Student: The target is the ferrous iron transporter FeoA-like domain-containing protein from Planctomycetales: MVTQSRHFADLPPANPVLLTDVSAGVMARVTEIAGHCEDALRLKALGVCSGRTVQVAAAGDPLIVRVAGARVGVSARLAQQVSVVPQLAPPAAAR
The starting antibody Fv, numbered sequentially along each chain, is: VH: QVQLKQSGPGLVQPSQSLSITCTVSGFSLSGSRVHWVRQSPGKGLEWLGVIFDDGTATYNTPFTSRLSINKDNSKSQVFFKMNSLQSNDTAIYYCARTSLYAPLELDYWGQGTLVTVSA VL: DILLTQSPVILSVSPGERVSFSCRASQSVYNYLHWYQQRTNGSPRLLIKYATTLVDGIPSRFSGSGSGTDFTLSINSVESEDIADYYCQQTMSRIKTFGAGTKLELK

This is the structural model for those sequences.
């Protein structure tokens, strides 16, 4: 069945970026984790896996990422393995 | 009311250092972020860096080797220091904060500090 | 870096006219695009956040539209106090960038 995946993949043209290149405060969805199995397992243990929504909370090394309600530190080396697609900021935050 | 007040204007000789203090009131530095932006005839508005609520700072790529941003939460002060100034660093320098609830837009700005680097 | 191209460089209009300011991004910035006003000798003033959201205290004659790469700031009836420079800023990227600005002047 292909119907549901189109809502997450197709809205903006595909411009995945590295997690390290996104502003602190931007919401983004993880699309791909590159590199070795060990790095993917470390990222998954932190909650960073394909399909997950993350927010960069603070830039640097480590990168502080908000995921599943928790703030976690991701080394800059590991964060460079993570491709994301930014999401639209919600208009209700404006008030 | 939210306010950012900057230390006064400066004349700087080439290769010297620039220091600006941004004193804030009406909000807490421990729960907010302060950005630095400069404005020059050559490059317009240019983002320089940010200091986060936890005291870590990040900088725009051309400035990583010569820019340092620090703060003292108890004094409500953010300190901007840039080394090795040249004439093309002549600009108005601003501190500005992000909203406490939306950390991307710069909702309050300091009055600006004119910095002139002699030719 | 993401380039923001503002056009035109100068807008000359009569009071009461509608005016539109264009900002085009070199790649999608989604809705992470903000508009600022700067009067002569003043600091920038936030007008519109997240492309379309009017900031509290800004007159309702200001509006913003667009997403992705093409953005518009509009004033539906220009007043003399609106004489200023107008800048767009993107905050999608870790490295924030501004457009070069559009100057609004009255004829």
């Amino acid at each position: 069945m292909v119907t549901q995946s189109r809502h997450f993949a197709d809205l903006p043209p595909a411009n995945p970026v590295l997690l390290t290149d996104v502003s602190a405060g931007v919401m983004a969805r993880v699309t791909e984790i590159a590199g070795h199995c060990e790095d993917a397992l470390r990222l998954k243990a932190l909650g960073v896996c394909s399909g997950r929504t993350v927010q960069v909370a603070a830039a640097g090394d480590p990168l502080i990422v908000r995921v599943a309600g928790a703030r976690v530190g991701v080394s800059a080396r590991l964060a460079q393995q993570v491709s994301v697609v930014p999401q639209l900021a919600p208009p209700a935050a404006a008030r | 009311q939210v306010q950012l007040k900057q230390s006064g204007p400066g004349l700087v000789q080439p290769s010297q250092s620039l220091s600006i203090t941004c004193t804030v009131s009406g909000f807490s530095l421990s729960g907010s972020r302060v950005h630095w932006v400069r404005q020059s005839p050559g490059k317009g508005l240019e983002w320089l860096g940010v200091i986060f609520d936890d005291g870590t700072a990040t900088y725009n790529t051309p400035f990583t080797s010569r820019l340092s941003i620090n703060k003292d939460n108890s004094k409500s002060q953010v300190f901007f220091k840039m080394n090795s100034l040249q004439s093309n660093d002549t600009a108005i320098y601003y501190c500005a904060r992000t909203s406490l609830y939306a950390p991307l837009e710069l909702d309050y700005w300091g009055q600006g500090t004119l910095v002139t680097v002699s030719a | 870096d993401i380039l923001l191209t503002q056009s035109p460089v100068i807008l000359s209009v009569s009071p009461g006219e509608r005016v539109s300011f264009s900002c085009r991004a070199s790649q999608s910035v989604y809705n992470y695009l903000h508009w600022y006003q700067q009067r002569t000798n003043g600091s920038p003033r936030l007008l519109i956040k997240y492309a379309t959201t009017l900031v509290d205290g800004i007159p309702s004659r200001f509006s913003g539209s667009g997403s992705g790469t093409d953005f518009t700031l509009s004033i539906n009836s220009v007043e003399s106090e609106d004489i200023a420079d107008y800048y767009c800023q993107q905050t999608m990227s870790r490295i924030k960038t501004f457009g070069a600005g559009t100057k609004l002047e009255l004829k």

Tutor: All structures and outcomes here are computed, and none has been measured.

Student: The first candidate has histidine in place of light Arg94, which lies against the target's Asp21 and hydrogen-bonds to the backbone there and at Thr20. Is it a predicted upgrade?

Tutor: No, a downgrade, with no reliable binding geometry. Arginine's reach and positive charge may suit acidic Asp21. The starting design remains our reference.

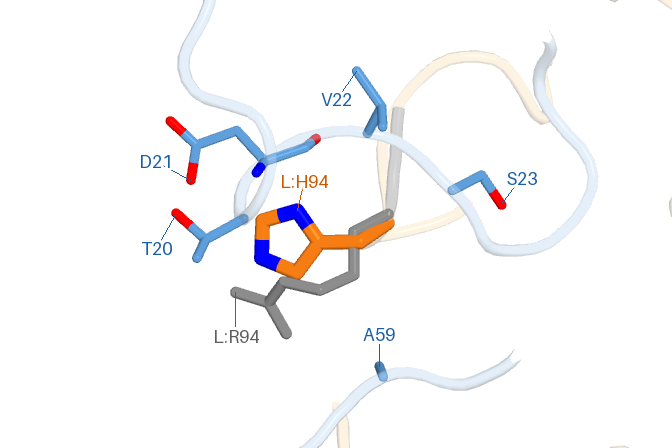
Histidine (orange) in place of light Arg94 (gray), with the target's Thr20 and Asp21 (blue). Here and below, any dashes link polar atoms that lie close in one sampled model; the description keeps to bonds found in a majority of the models.

Student: Next are phenylalanine in place of light Arg94 and tyrosine in place of heavy Phe52, which touches the target's Ala24 and Ala59. Is predicted binding less or more avid?

Tutor: Far less avid, with no dependable placement. Losing arginine may hurt again, but the mutations can't be separated.

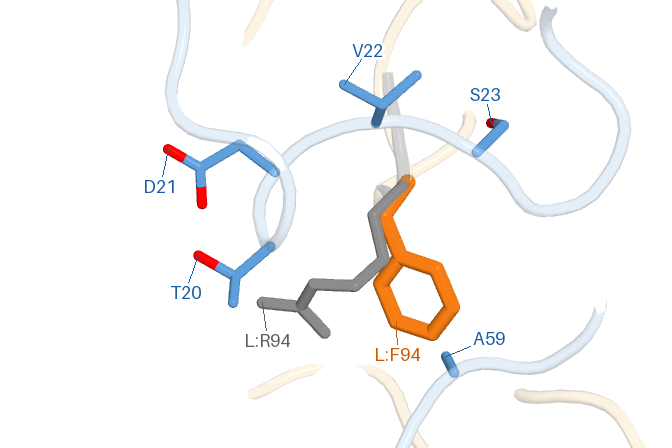
Phenylalanine in place of light Arg94, overlaid on the reference pose near target Thr20 and Asp21.

Student: Take arginine in place of heavy Phe52 and histidine in place of light Tyr30, which contacts the target's Pro12, Val85, Pro86 and Leu88. True or false: predicted binding strengthens.

Tutor: False; it weakens, and the docking is uncertain. Both mutations bring more polar groups to nonpolar patches, so either could be responsible.

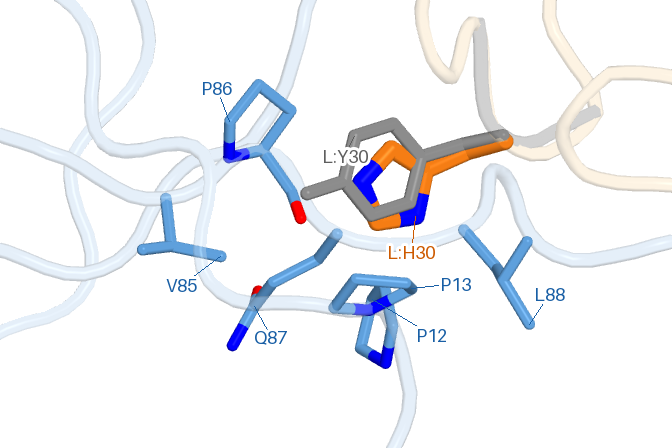
Histidine in place of light Tyr30, overlaid on the reference pose near target Pro86 and Leu88.

Student: Now the light chain gets tyrosine in place of Ser28, aspartate in place of Tyr32, phenylalanine in place of Tyr50 and tyrosine in place of Thr91. On the target, Ser28 grazes Asn15, Tyr50 touches Ala89, and Thr91's backbone hydrogen-bonds to Ser23. Tyr32 contacts Val26, Gln87 and Ala89, bonding to the Met27 and Gln87 backbone. A predicted upgrade?

Tutor: No, a large downgrade, without a credible complex. A charge beside the target's Val26 is one suspect among several.

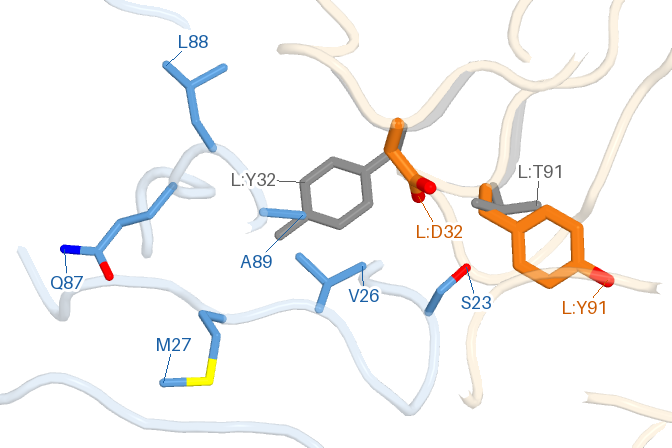
Aspartate in place of light Tyr32 and tyrosine in place of light Thr91, overlaid on the reference pose near target Ser23 and Val26.

Student: With phenylalanine in place of heavy Ala102, which has no stable contact, is modelled binding less or more avid?

Tutor: More avid. The ring rests on the target's Gln55 and Arg66, probably covering surface that alanine cannot reach. This becomes the reference.

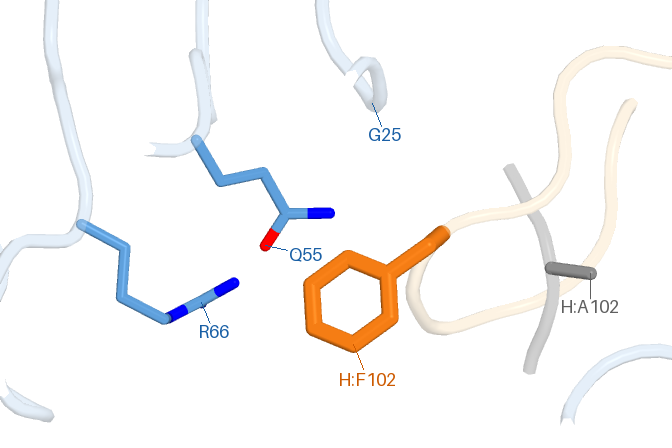
Phenylalanine in place of heavy Ala102, with target Gln55 and Arg66.

Student: Light Tyr32 now contacts the target's Val26 and Ala89 and hydrogen-bonds to the Gln87 and Ala89 backbone. True or false: leucine in place of Tyr32 strengthens predicted binding.

Tutor: False; it gets much weaker, with no trustworthy arrangement. Leucine lacks the flat ring and hydroxyl, so being hydrophobic seems insufficient here.

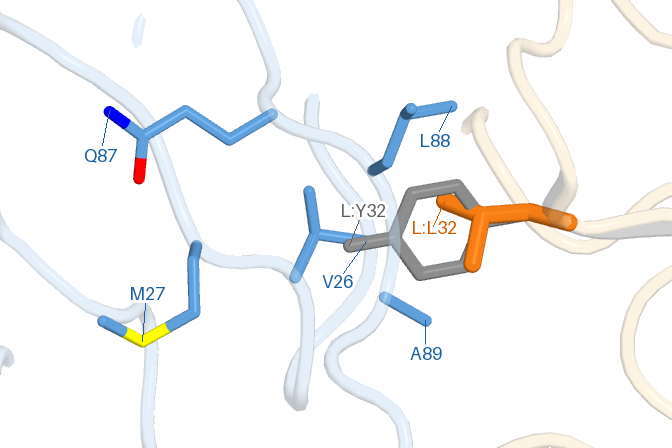
Leucine in place of light Tyr32, overlaid on the reference pose near target Val26 and Gln87.

Student: Consider glycine in place of heavy Arg33, tryptophan in place of heavy Phe102, phenylalanine in place of light Tyr30 and valine in place of light Asn31. On the target, Arg33 bonds to Ala57's backbone, Phe102 covers Gln55 and Arg66, and Tyr30 touches Pro86 and Leu88. Asn31 contacts Leu88 and Ala89, bonding to the latter's backbone. A predicted upgrade?

Tutor: No, a steep downgrade, and the placement is unreliable. Lost hydrogen bonds or tryptophan's bulk might contribute, but neither is isolated.

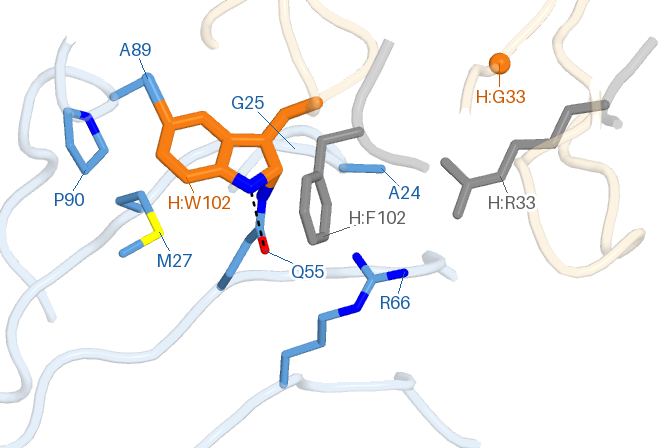
Tryptophan in place of heavy Phe102 and glycine in place of heavy Arg33, with target Ala24, Gln55 and Arg66.

Student: At positions we've met, try tryptophan in place of heavy Phe52, tyrosine in place of heavy Phe102, threonine in place of light Tyr30 and leucine in place of light Tyr32. Less or more avid, as modelled?

Tutor: Much less avid, with no convincing fit. That leucine is very damaging alone, so we learn little about the others.

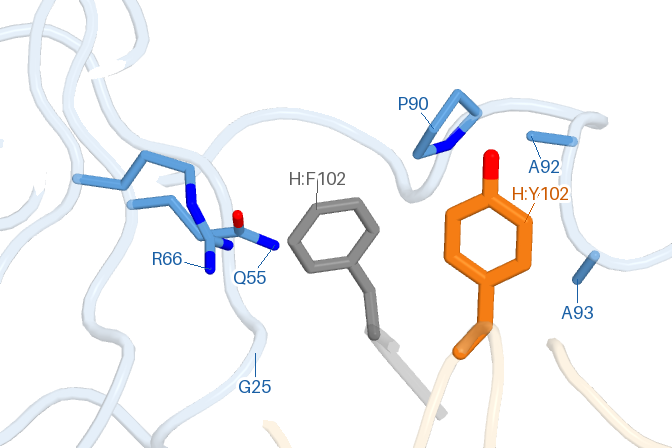
Tyrosine in place of heavy Phe102, overlaid on the reference pose near target Gln55 and Arg66.

Student: Light Ser93 hydrogen-bonds through its backbone to the target's Ser23. True or false: methionine in place of Ser93 strengthens predicted binding.

Tutor: True, it improves. The bond survives, and the longer side chain reaches the target's Val17 and Asp21, plausibly adding packing at little cost. This is the new reference.

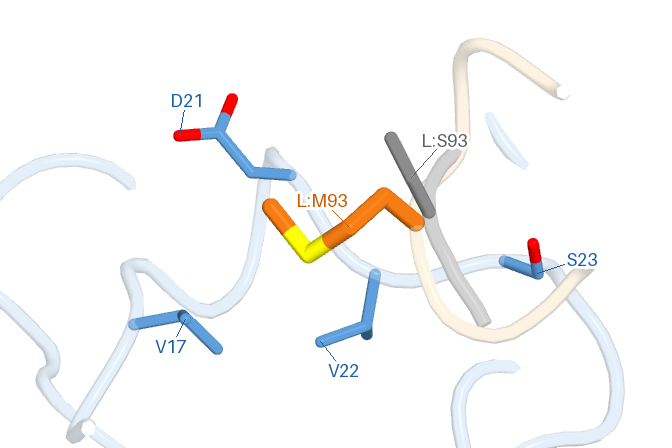
Methionine in place of light Ser93, with target Val17, Asp21 and Ser23.

Student: Is lysine in place of light Tyr50, which leans on the target's Ala89, a predicted upgrade?

Tutor: No, a downgrade. Lysine still touches Ala89 and bonds to the target's Pro90 backbone, while heavy Tyr101 picks up the target's Arg95. Those gains don't explain the decline; perhaps a ring suits this proline-rich stretch better.

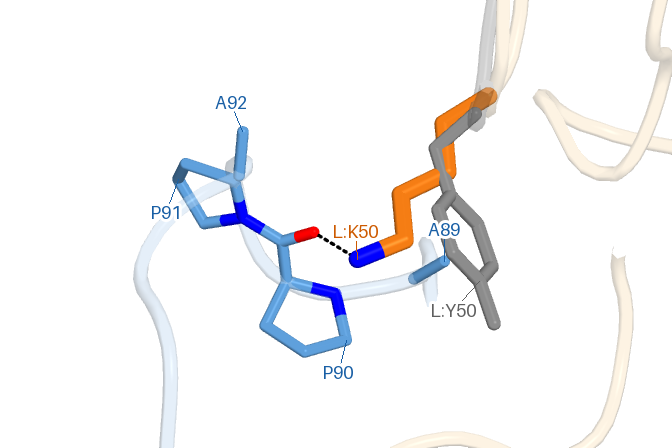
Lysine in place of light Tyr50, with target Ala89 and Pro90.

Student: What about phenylalanine in place of light Arg94 alone, where arginine engages the target's Thr20 and Asp21? Less or more avid in the prediction?

Tutor: Far less avid, with the docking in doubt. A neutral ring seems a poor partner for Asp21, and this mutation could account for the earlier pair's decline.

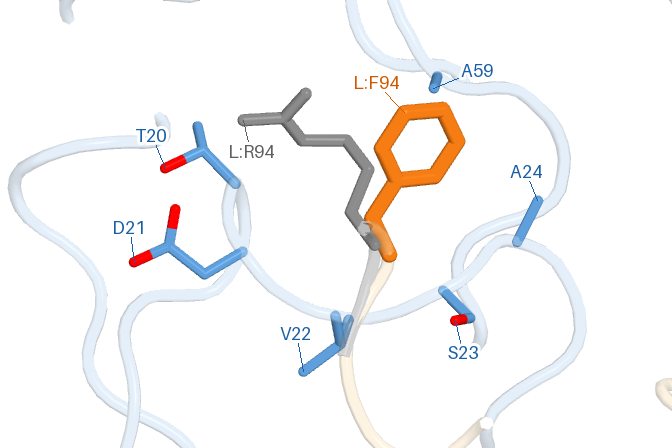
Phenylalanine in place of light Arg94, overlaid on the reference pose near target Thr20 and Asp21.

Student: Next come leucine in place of heavy Arg33, isoleucine in place of heavy Tyr101, glutamine in place of light Thr53 and leucine in place of light Met92. On the target, Arg33 now only brushes Ala24 and Ala57, Tyr101 has no lasting contact, and Thr53 skims Ala93 and Ala94. Met92 touches Pro86 and bonds through its backbone to Ser23. True or false: predicted binding strengthens.

Tutor: True, and all are carried forward. Light Gln53 touches the target's Pro91 and hydrogen-bonds to the Pro90 and Ala92 backbone. Light Leu92 keeps methionine's contacts, and neither heavy replacement holds a contact. Glutamine's reach may help, but the credit can't be assigned.

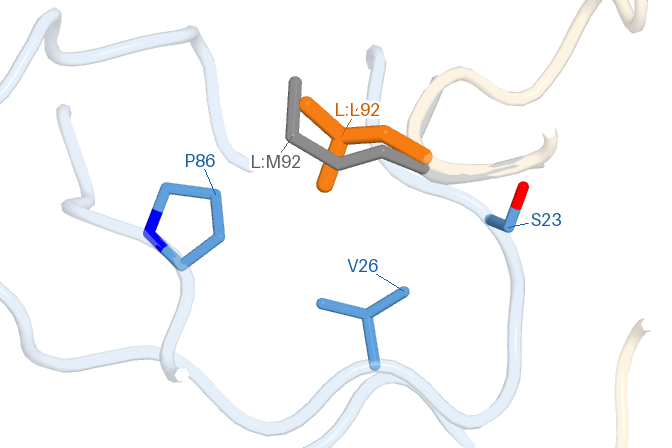
Leucine in place of light Met92, with target Ser23, Val26 and Pro86.

Student: Is glutamate in place of light Leu92, against the target's Ser23 and Pro86, a predicted upgrade?

Tutor: No, a large downgrade, with no secure placement. Methionine and leucine both fit, so burying a charge by Pro86 is probably costly.

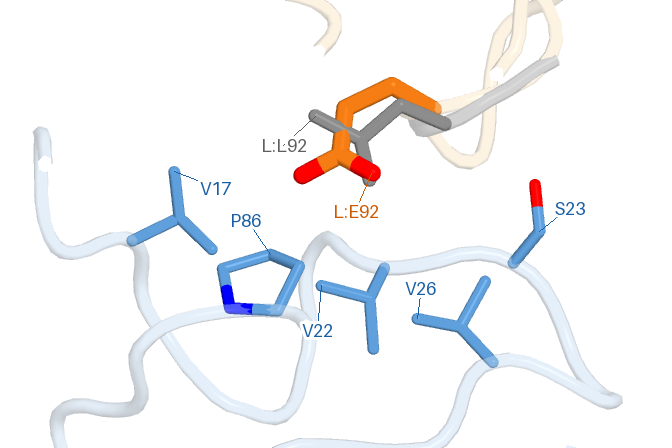
Glutamate in place of light Leu92, overlaid on the reference pose near target Val26 and Pro86.

Student: Light Tyr32 still touches the target's Val26 and Ala89 and bonds to Gln87's backbone. With alanine in place of Tyr32, is modelled binding less or more avid?

Tutor: Far less avid, and the complex is uncertain. A methyl group presumably leaves a gap and offers no hydrogen bond.

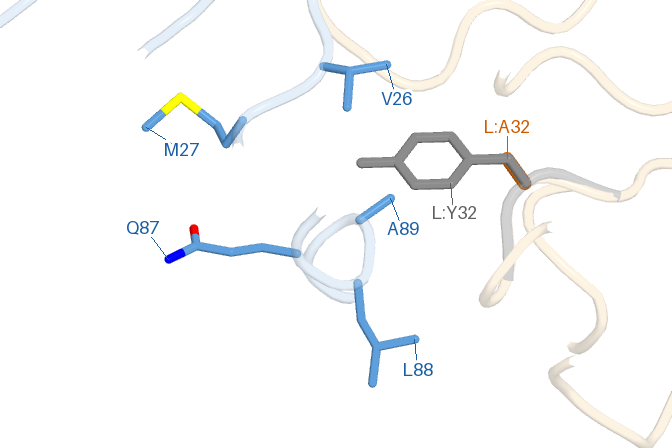
Alanine in place of light Tyr32, overlaid on the reference pose near target Val26 and Gln87.

Student: True or false: threonine in place of that same light Tyr32 strengthens predicted binding.

Tutor: False; it gets much weaker. Threonine makes no consistent contact, and the antibody shifts. Light Asn31 loses the target's Leu88 and Ala89, although heavy Phe102 gains target Pro90 and light Arg94 gains target Ser23. A hydroxyl apparently needs the ring's reach and bulk.

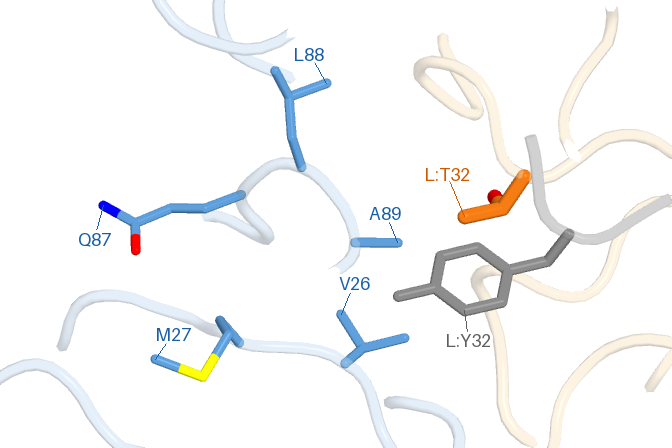
Threonine in place of light Tyr32, with target Val26, Gln87 and Ala89.

Student: Take tyrosine in place of heavy Phe52, now touching the target's Ala24, and asparagine in place of heavy Thr58, touching its Ala59. A predicted upgrade?

Tutor: Yes, an upgrade, and both are kept. Heavy Tyr52 covers the target's Ala24, Ala58 and Ala59 and bonds to Ala59's backbone; heavy Asn58 retains that neighbor. Light Tyr32 gains target Leu88 and a bond to Ala89, while light Arg94 trades its bond to target Thr20 for contact with Ala59. The added hydroxyl plausibly helps, though it isn't isolated.

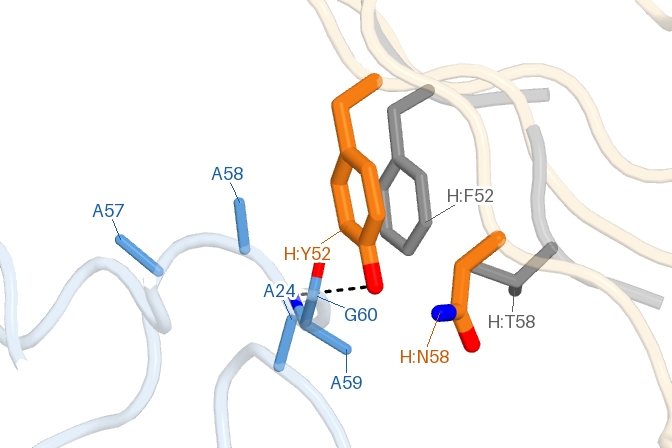
Tyrosine in place of heavy Phe52 and asparagine in place of heavy Thr58, with target Ala24, Ala58 and Ala59.

Student: Which design is best overall?

Tutor: This last one, predicted with a confident interface to be far better than the start: VH: QVQLKQSGPGLVQPSQSLSITCTVSGFSLSGSLVHWVRQSPGKGLEWLGVIYDDGTANYNTPFTSRLSINKDNSKSQVFFKMNSLQSNDTAIYYCARTSLIFPLELDYWGQGTLVTVSA VL: DILLTQSPVILSVSPGERVSFSCRASQSVYNYLHWYQQRTNGSPRLLIKYATQLVDGIPSRFSGSGSGTDFTLSINSVESEDIADYYCQQTLMRIKTFGAGTKLELK

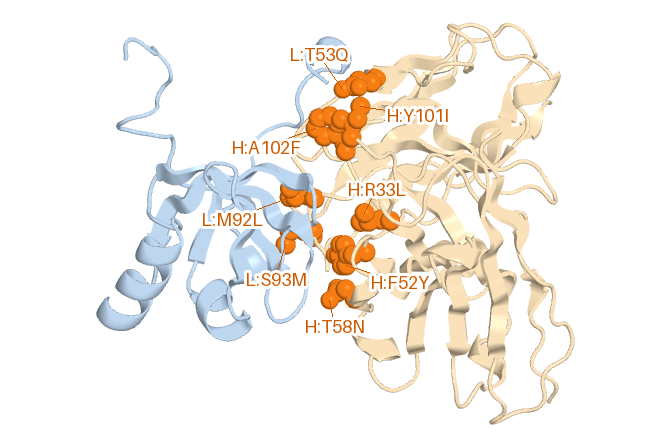
The final complex, target pale blue and binder pale orange, with side chains that differ from the start as orange spheres.

Student: What does this target want?

Tutor: The predictions favor an interface carried mainly by the light chain. Light Tyr32 supplies a ring and hydroxyl between the target's Val26 and its Gln87 to Ala89 stretch, supported by light Tyr30, Asn31 and Tyr50. The backbone of light residues 91 to 93, along with light Lys96, grips the target's Ser23. Light 92 and 93 suit nonpolar side chains, and light 94 suits arginine beside the target's Asp21.

Heavy Tyr52 and light Gln53 appear useful, though each arrives with other mutations. Heavy Phe102 helps when introduced but has no firm contact in the final model. The predictions argue against small or aliphatic residues at light 32, histidine or phenylalanine at light 94, glutamate at light 92 and lysine at light 50.